# Fitting a minibinder to a CBM-cenC protein

The binder covers a largely hydrophobic helical surface near the end of its target chain, along with neighbouring loops. The target is a CBM-cenC domain-containing protein from Bacilli, possibly just one domain of it.

Target sequence: MSIYIDNKKLLSLPDLAGGGVNLFRNTYDFATWQYTPGKGDFEPASNHNSDSNHEFIQTKKVAHLWGNNSTEAKLLYTQPLHLEKGTYTVSFLARDNGPDPKNSSFGLELYSSYTNTHGGNPHGMTKSKLSNVWSSYSITFALPEQLTLADISLGHWGPQELIPGGSIYLTNLKLEKGPVATPWSPNPLDVLDEIEALKRTCSNFVESKPIGY

Starting minibinder: MKKETIKAYLAGMIRKVDRVSDNTIDVHLAGGIVIPLEMTEEQADEFLEAARKRYEKWEREQQ

Backbone model:
């Protein structure tokens, strides 16, 4: 019985290297992600079917953040990442529901809070002016040494008055090595988990235990 | 052995599953990425049936 049909290949396939490997787990449905309490939700992507450019959404769920009466609302990736020294890119699809954004100071920041416990500034912090039409964004940052990142967050900050009733929507999150964003793809282990769940419903993949174990 | 292309759709990050030979199934991901899986003919038969059942369940739930 072949239990390993292509499992190793999936993790090391050159076809995935045609785009960068997504180092974030569970970006399709946000299953292990969090948000600032009381400031977010994970919504069905179908809620956005009337939005301009909604066809670029590749995920089941969209993160919704709102900043009413607050200074920050953040999407949180809480699983530790062990990253080598080098350059990395976070990419995402996002929009806001603001008015004409040309005077907006509304932005999206990426940082890691790992450096806060070691006396440093957040990595990859930047601001972007969001469109009210689904658009692509990326943030490239460098790690000067091998680090374990305990938290990575994406969110907005600014005065509450700049986001009255305002919302940010984002999805297609990808963290990849290198300076250039590539099209969204799920983490290979997420794909493997789904394939293995299907195999568990099939008798020809469920291996009997060896005699004498 | 017959080649058979079966359009089997998995709701979720896997967009479809195509059998391209007796022993090879192409798994199509979001973004147009395709991952070939190698398995025995019997495994491929059963894997496609499981994928078909999952798609039919998903399709019922959309109504």
């Amino acid at each position: 019985m072949s239990i390993y049909i292509d499992n190793k290949k999936l993790l090391s396939l050159p076809d995935l290297a045609g785009g960068g490997v997504n180092l974030f787990r569970n970006t399709y449905d946000f299953a292990t992600w969090q948000y600032t309490p009381g400031k977010g939700d994970f919504e069905p992507a179908s809620n956005h079917n009337s939005d301009s450019n909604h066809e670029f959404i590749q995920t089941k769920k969209v993160a919704h953040l709102w900043g009413n009466n607050s200074t920050e609302a953040k999407l949180l990736y809480t699983q530790p990442l062990h990253l080598e020294k080098g350059t990395y890119t976070v990419s995402f699809l996002a929009r806001d529901n603001g008015p004409d954004p040309k005077n907006s100071s509304f932005g999206l920041e990426l940082y890691s809070s790992y450096t806060n416990t070691h006396g440093g500034n957040p990595h990859g912090m930047t601001k972007s002016k969001l469109s009210n039409v689904w658009s692509s964004y990326s943030i490239t940052f460098a790690l000067p040494e091998q680090l374990t990142l305990a938290d990575i967050s994406l969110g907005h900050w600014g005065p509450q008055e700049l986001i009255p009733g305002g919302s940010i929507y984002l999805t297609n999150l990808k963290l990849e090595k290198g300076p250039v964003a590539t099209p969204w793809s799920p983490n290979p282990l997420d794909v493997l988990d789904e394939i293995e769940a299907l195999k568990r419903t099939c008798s020809n993949f469920v291996e009997s235990k060896p005699i004498g174990y | 052995m017959k080649k058979e292309t079966i359009k089997a759709y998995l709701a979720g990050m896997i967009r479809k599953v195509d059998r391209v030979s007796d022993n090879t199934i192409d798994v199509h991901l979001a973004g147009g990425i395709v991952i070939p899986l190698e398995m025995t003919e019997e495994q491929a038969d059963e894997f496609l049936e499981a994928a078909r059942k999952r798609y039919e369940k998903w399709e019922r739930e959309q109504q």

The binder's strands rest against target Y28, V191 and I195, while its helix runs past target E194, L198 and C202 through F205. Every structure and binding change here is computed rather than measured, reflecting how a prediction rates each interface.

## 1. E38->K/M39->I

Q: Binder E38, on strand 4, hydrogen-bonds to target D6 through its backbone, and loop residue M39 grazes target F205. Is E38->K/M39->I a predicted improvement or regression?

A: Neither; it performs on par. K38 has no lasting contact, while I39 settles against F205, perhaps offsetting the loss. The starting design stays.

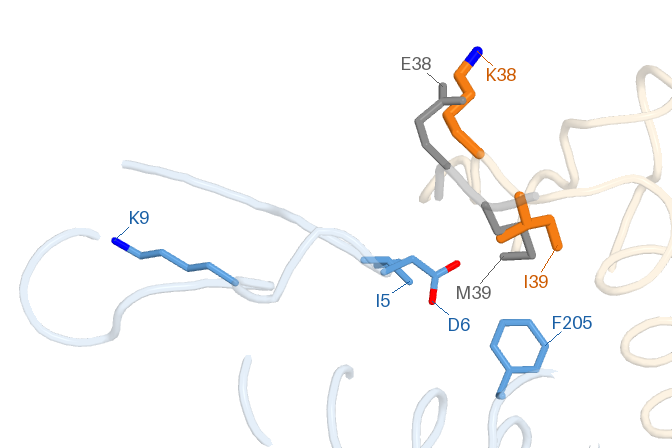
E38->K/M39->I near target D6 and F205, with old side chains gray, new ones orange and target residues blue. Only one of the repeated predictions is pictured each time, with dashes for its possible hydrogen bonds; the text counts only contacts that most of the models share.

## 2. E38->R/Q43->L

Q: Binder E38 meets target D6. Q43, on the helix, bonds to target N204's backbone and leans on F205. Would E38->R/Q43->L make a stronger or weaker candidate?

A: Weaker, the prediction suggests, with no reliable placement. Leucine's side chain cannot hydrogen-bond, but either replacement could be responsible.

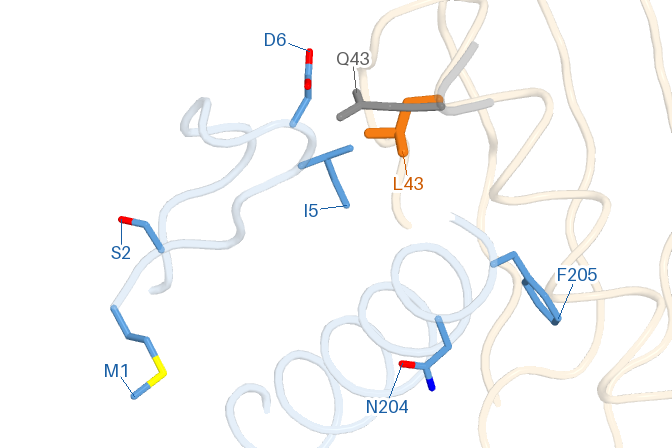
Q43->L near target N204 and F205.

## 3. G31->Y

Q: Binder loop residue G31 brushes target Q58 and W184. After G31->Y, how well is the design expected to bind?

A: Probably about as well as before. The binder shifts, and Y31 bonds to target P183's backbone and rests on P183 and S185. These contacts bring no evident gain, so glycine stays.

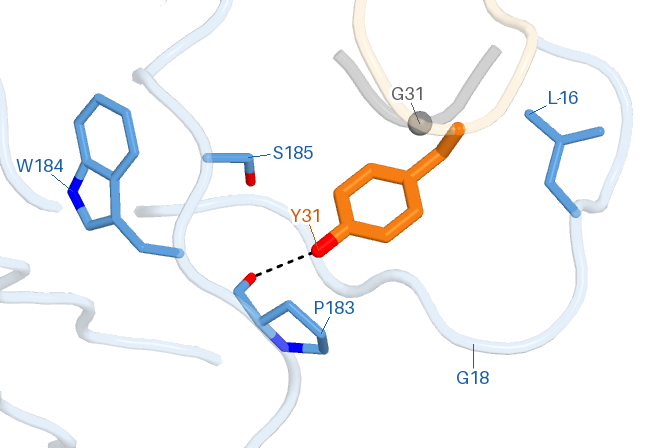
G31->Y near target P183, W184 and S185, with the old binder overlaid on the new pose.

## 4. Q43->E/A50->L

Q: Binder Q43 contacts target N204 and F205, while A50, further along the helix, lightly touches target L198, T201 and C202. How does predicted affinity change with Q43->E/A50->L?

A: It falls, and the pose becomes uncertain. Leucine may crowd the facing helix, though this pair cannot separate bulk from added charge.

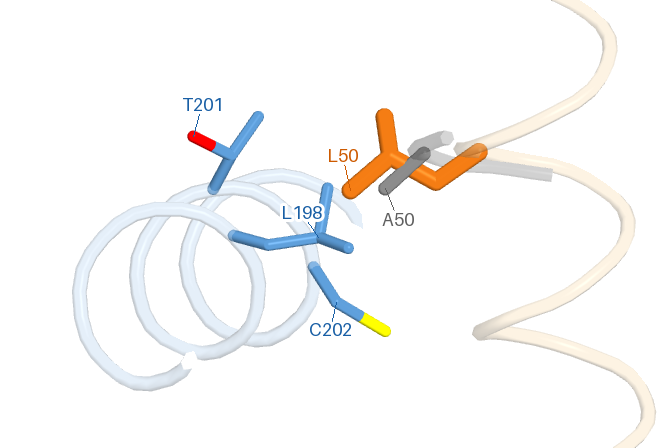
A50->L near target L198, T201 and C202.

## 5. R54->N

Q: R54, on the binder's helix, forms a salt bridge with target E194 and lies against L198. Should I worry that R54->N might wreck binding?

A: No, the prediction leaves binding about the same. N54 keeps the L198 contact without the salt bridge, which therefore seems dispensable here. Arginine is retained.

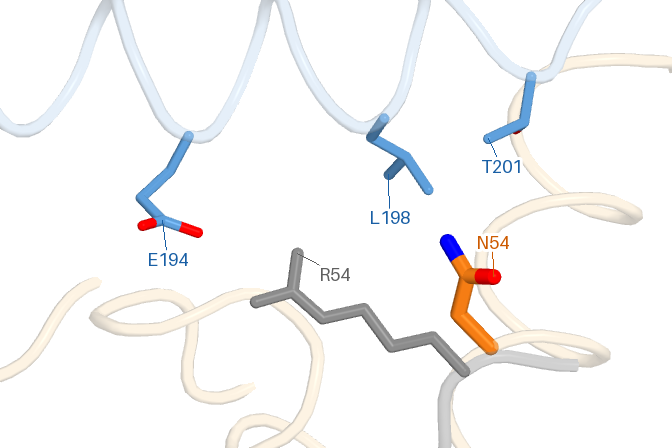
R54->N near target E194 and L198.

## 6. M13->Q/Q43->D

Q: Binder M13, on strand 2, nestles among target Y28, P186, D190 and V191, and Q43 reaches target N204 and F205. Does M13->Q/Q43->D improve on the best design so far?

A: It is a predicted regression, without a trustworthy pose. Both sites become more polar, and the blame cannot be divided.

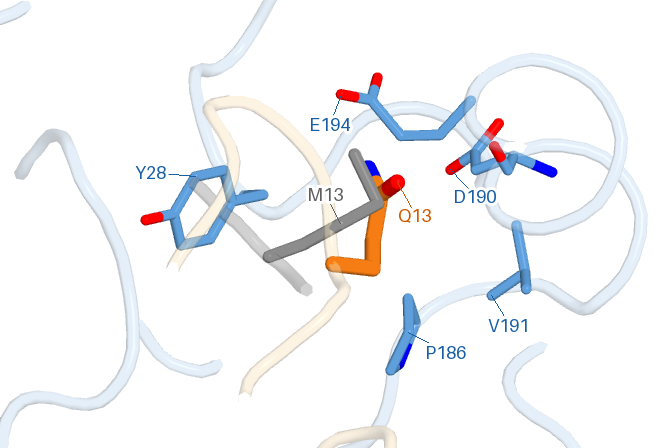
M13->Q near target Y28, P186 and V191.

## 7. E38->W/F47->K

Q: Binder E38 touches target D6, and helix residue F47 sits among target I195, L198, K199 and F205. Would E38->W/F47->K be stronger or weaker?

A: Far weaker in the prediction, which finds no dependable arrangement. Putting a charge into that greasy patch is a plausible cause, although W38 may contribute.

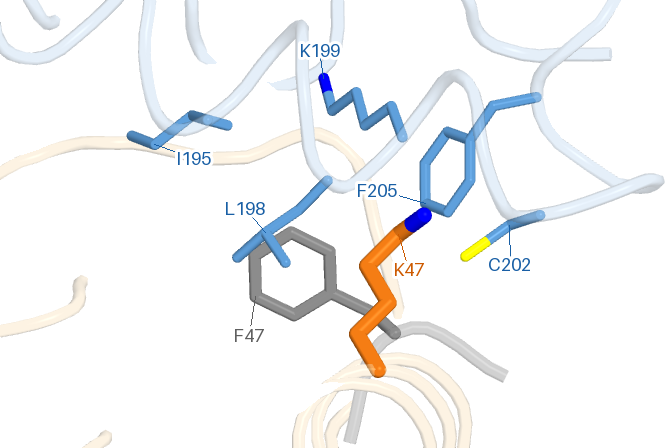
F47->K near target I195, L198 and F205, with the variant overlaid on the earlier pose.

## 8. Q43->E

Q: Binder Q43 bonds to target N204 and lies against F205. After Q43->E alone, how well should the design bind?

A: About as well as predicted before, so glutamine stays. The binder shifts, E43 loses steady contact, and binder E46 gives up some bonds to target S203 and N204. New contacts, including binder G31 with target Q58, may compensate. Design 4's decline thus probably involves L50, alone or in combination.

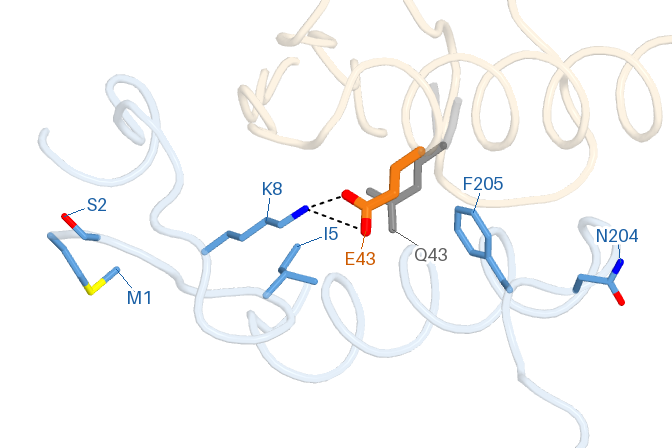
Q43->E near target N204 and F205.

## 9. P36->D

Q: Binder P36, on strand 4, has no consistent target contact. What does P36->D do to predicted affinity?

A: It rises, making this the best design so far. The binder repositions, and D36 rests on target S2 and Y4. Backbone hydrogen bonds now pair binder D36, V34 and G32 with target S2, Y4 and D6, respectively. Proline lacks a backbone NH, so removing it plausibly helps the strands pair, though aspartate's own side chain may matter too.

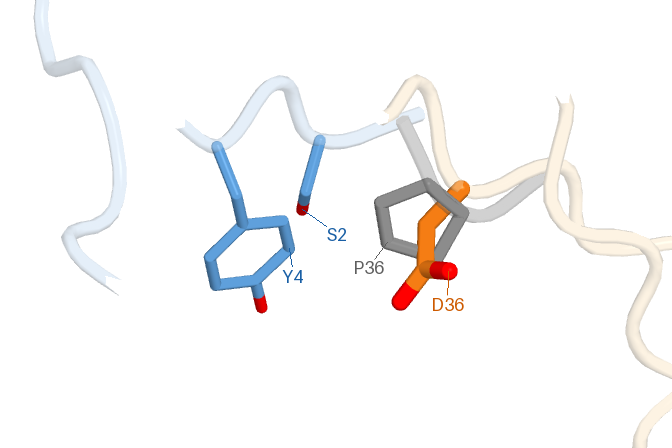
P36->D near target S2 and Y4, with the old binder overlaid on the new pose.

## 10. G31->Q

Q: With D36 carried forward, binder G31 skims target I5 and S185. Should I worry about G31->Q?

A: Yes, binding is predicted to worsen. Q31 makes only glancing contacts, while binder M13, A30 and A50 lose packing against target V191, S185 and L198. Since tyrosine was tolerated in the earlier pose, size alone is an unconvincing explanation.

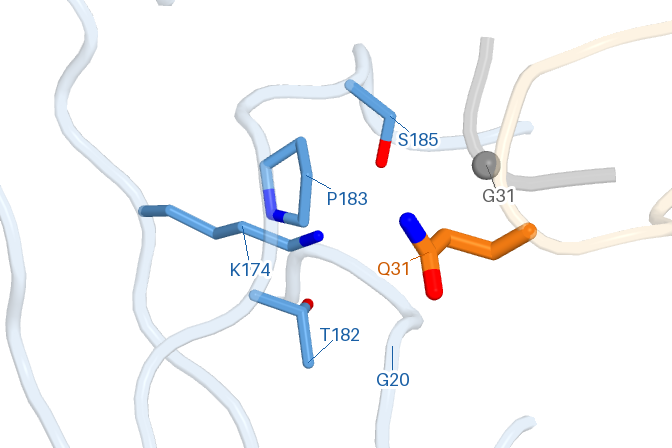
G31->Q near target T182, P183 and S185.

## 11. V27->N/A51->G

Q: Binder V27, on strand 3, presses on target I195, and helix residue A51 just reaches target L198. Is V27->N/A51->G an improvement or a regression?

A: A predicted regression. N27 leaves I195, G51 still grazes L198, and the bond between binder G32 and target D6 disappears. Lost hydrophobic packing or a helix loosened by glycine could each explain it.

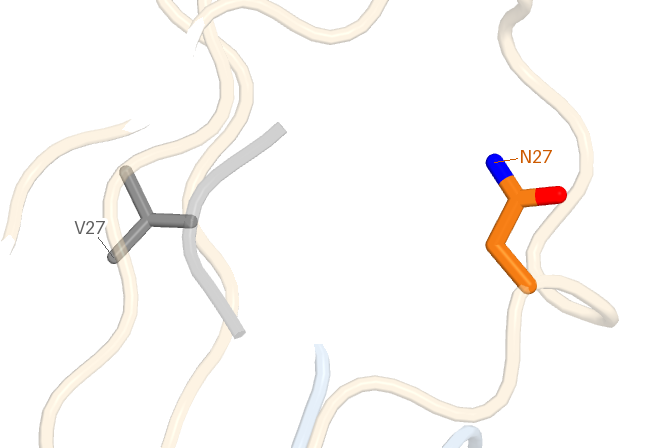
V27->N, with the old binder overlaid on the new pose and no target residue near enough to draw.

## 12. R15->Y/D26->Y

Q: Binder R15, on strand 2, initially bonded to target Q58, but now neither it nor D26, on strand 3, holds a steady contact. Would R15->Y/D26->Y be stronger or weaker?

A: Much stronger, by prediction, and it becomes the best design so far. Y15 lies against target V191, while Y26 stays off the target. Binder L10 gains target V191 and I195, and binder A11 gains target P186, as binder M13 leaves target Y28, D190 and V191. An aromatic ring plausibly suits this nonpolar surface, but neither tyrosine is tested alone.

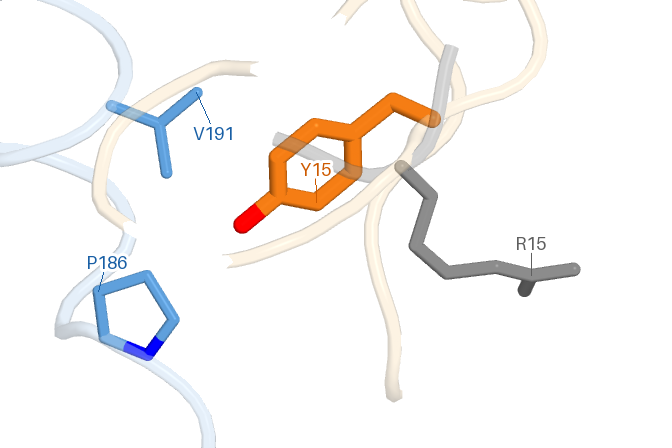
R15->Y near target P186 and V191.

## 13. M13->Q

Q: With both tyrosines kept, binder M13 rests on target S185 and P186. After M13->Q, how well is the design expected to bind?

A: Probably about as well, so methionine stays. Q13 touches target W184 and P186 and bonds to W184's backbone. This site apparently accepts a polar residue now, though that cannot settle design 6, where its surroundings differ.

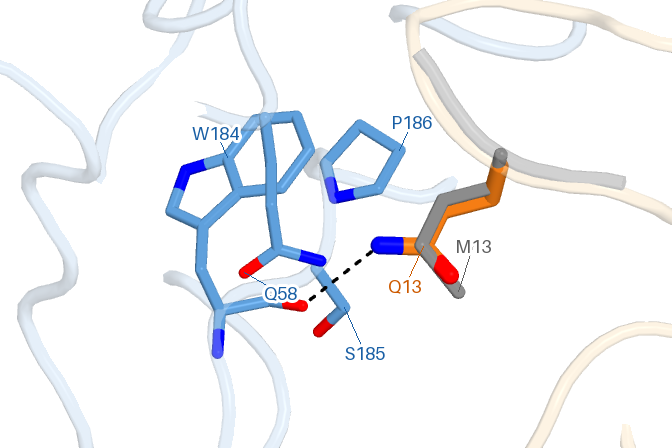
M13->Q near target W184, S185 and P186.

## 14. Q43->M/F47->M

Q: Binder Q43 contacts target N204 and F205, and F47 spans target I195, L198, K199 and F205. How does predicted affinity respond to Q43->M/F47->M?

A: It falls sharply. M43 touches target C202, M47 keeps only L198 and K199, and the shifted binder loses its L10 contacts with target V191, E194 and I195. Methionine may fill the patch less well than a ring, but the replacements are not separated.

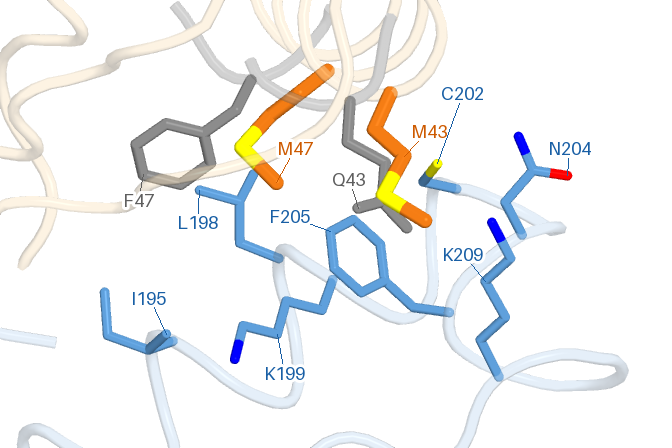
Q43->M/F47->M near target I195, L198, N204 and F205.

## 15. D36->K/R54->K

Q: Binder D36 pairs with target S2 through its backbone, and R54 forms a salt bridge with target E194. Should I worry about D36->K/R54->K?

A: Yes, predicted binding worsens greatly. K36 keeps the backbone bond, but K54 rests on target L198 without the salt bridge. The pose shifts and binder L10 loses the same contacts as in design 14, so that backbone bond alone appears insufficient.

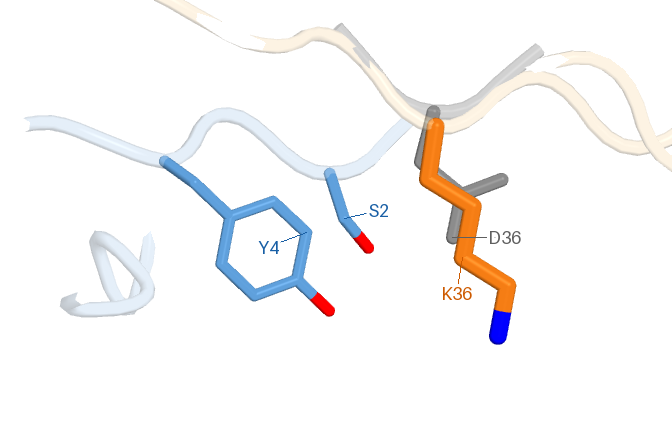
D36->K near target S2 and Y4, with the old binder overlaid on the new pose.

## 16. D36->K

Q: Binder D36 bonds to target S2. Is D36->K alone an improvement or a regression?

A: A large predicted regression, so this replacement could account for design 15 by itself. K36 merely brushes target Y4, and binder L10 again loses its packing as the pose shifts. Removing proline is evidently not the whole story: lysine's length or charge may suit this site poorly.

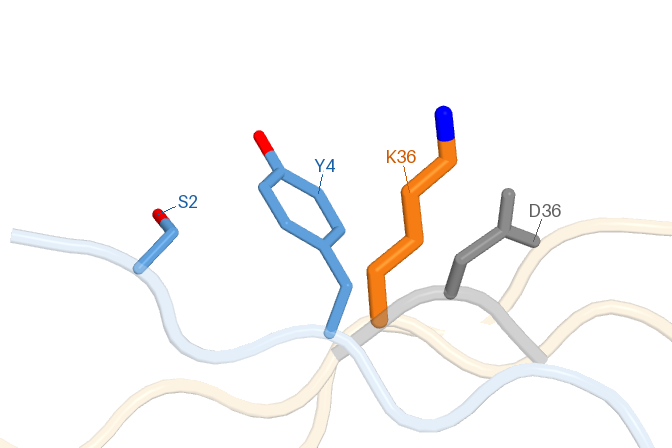
D36->K near target S2 and Y4.

## What the predictions favor

The best overall is design 12, carrying R15->Y/D26->Y/P36->D. Its modelled interface is confident and rates far above the start.

Final sequence: MKKETIKAYLAGMIYKVDRVSDNTIYVHLAGGIVIDLEMTEEQADEFLEAARKRYEKWEREQQ

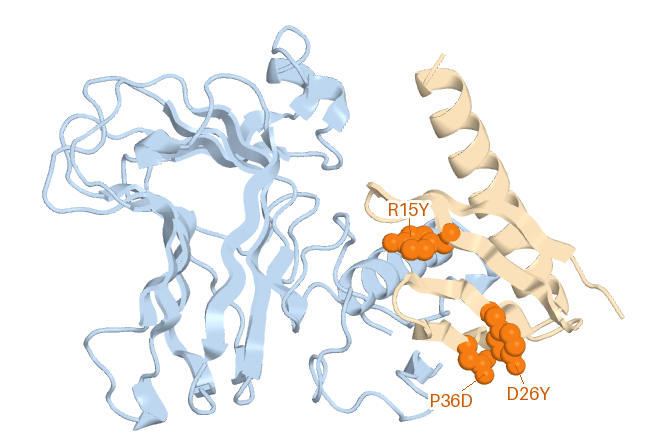
The final complex, target pale blue and binder pale orange, with side chains that differ from the start as orange spheres.

The predictions favor hydrophobic cover for the target's helical face. Binder L10, Y15, V27, L29, I35 and L37 cover the region around target V191 and I195, while F47 reaches target L198 and F205. Tyrosines at binder positions 15 and 26 are supported only as a pair.

They also favor pairing binder V34 and D36 with the target's first strand, with aspartate at 36 rather than proline or lysine. Binder Q43 and E46 supply polar contacts around target S203 and N204, although Q43->E and R54->N are each tolerated in the starting design, as M13->Q is in the final one.

Avoid lysine at binder position 36 and glutamine at 31. On the less certain evidence of paired replacements, also avoid removing the ring at 47, enlarging A50, or combining a polar residue at 27 with glycine at 51.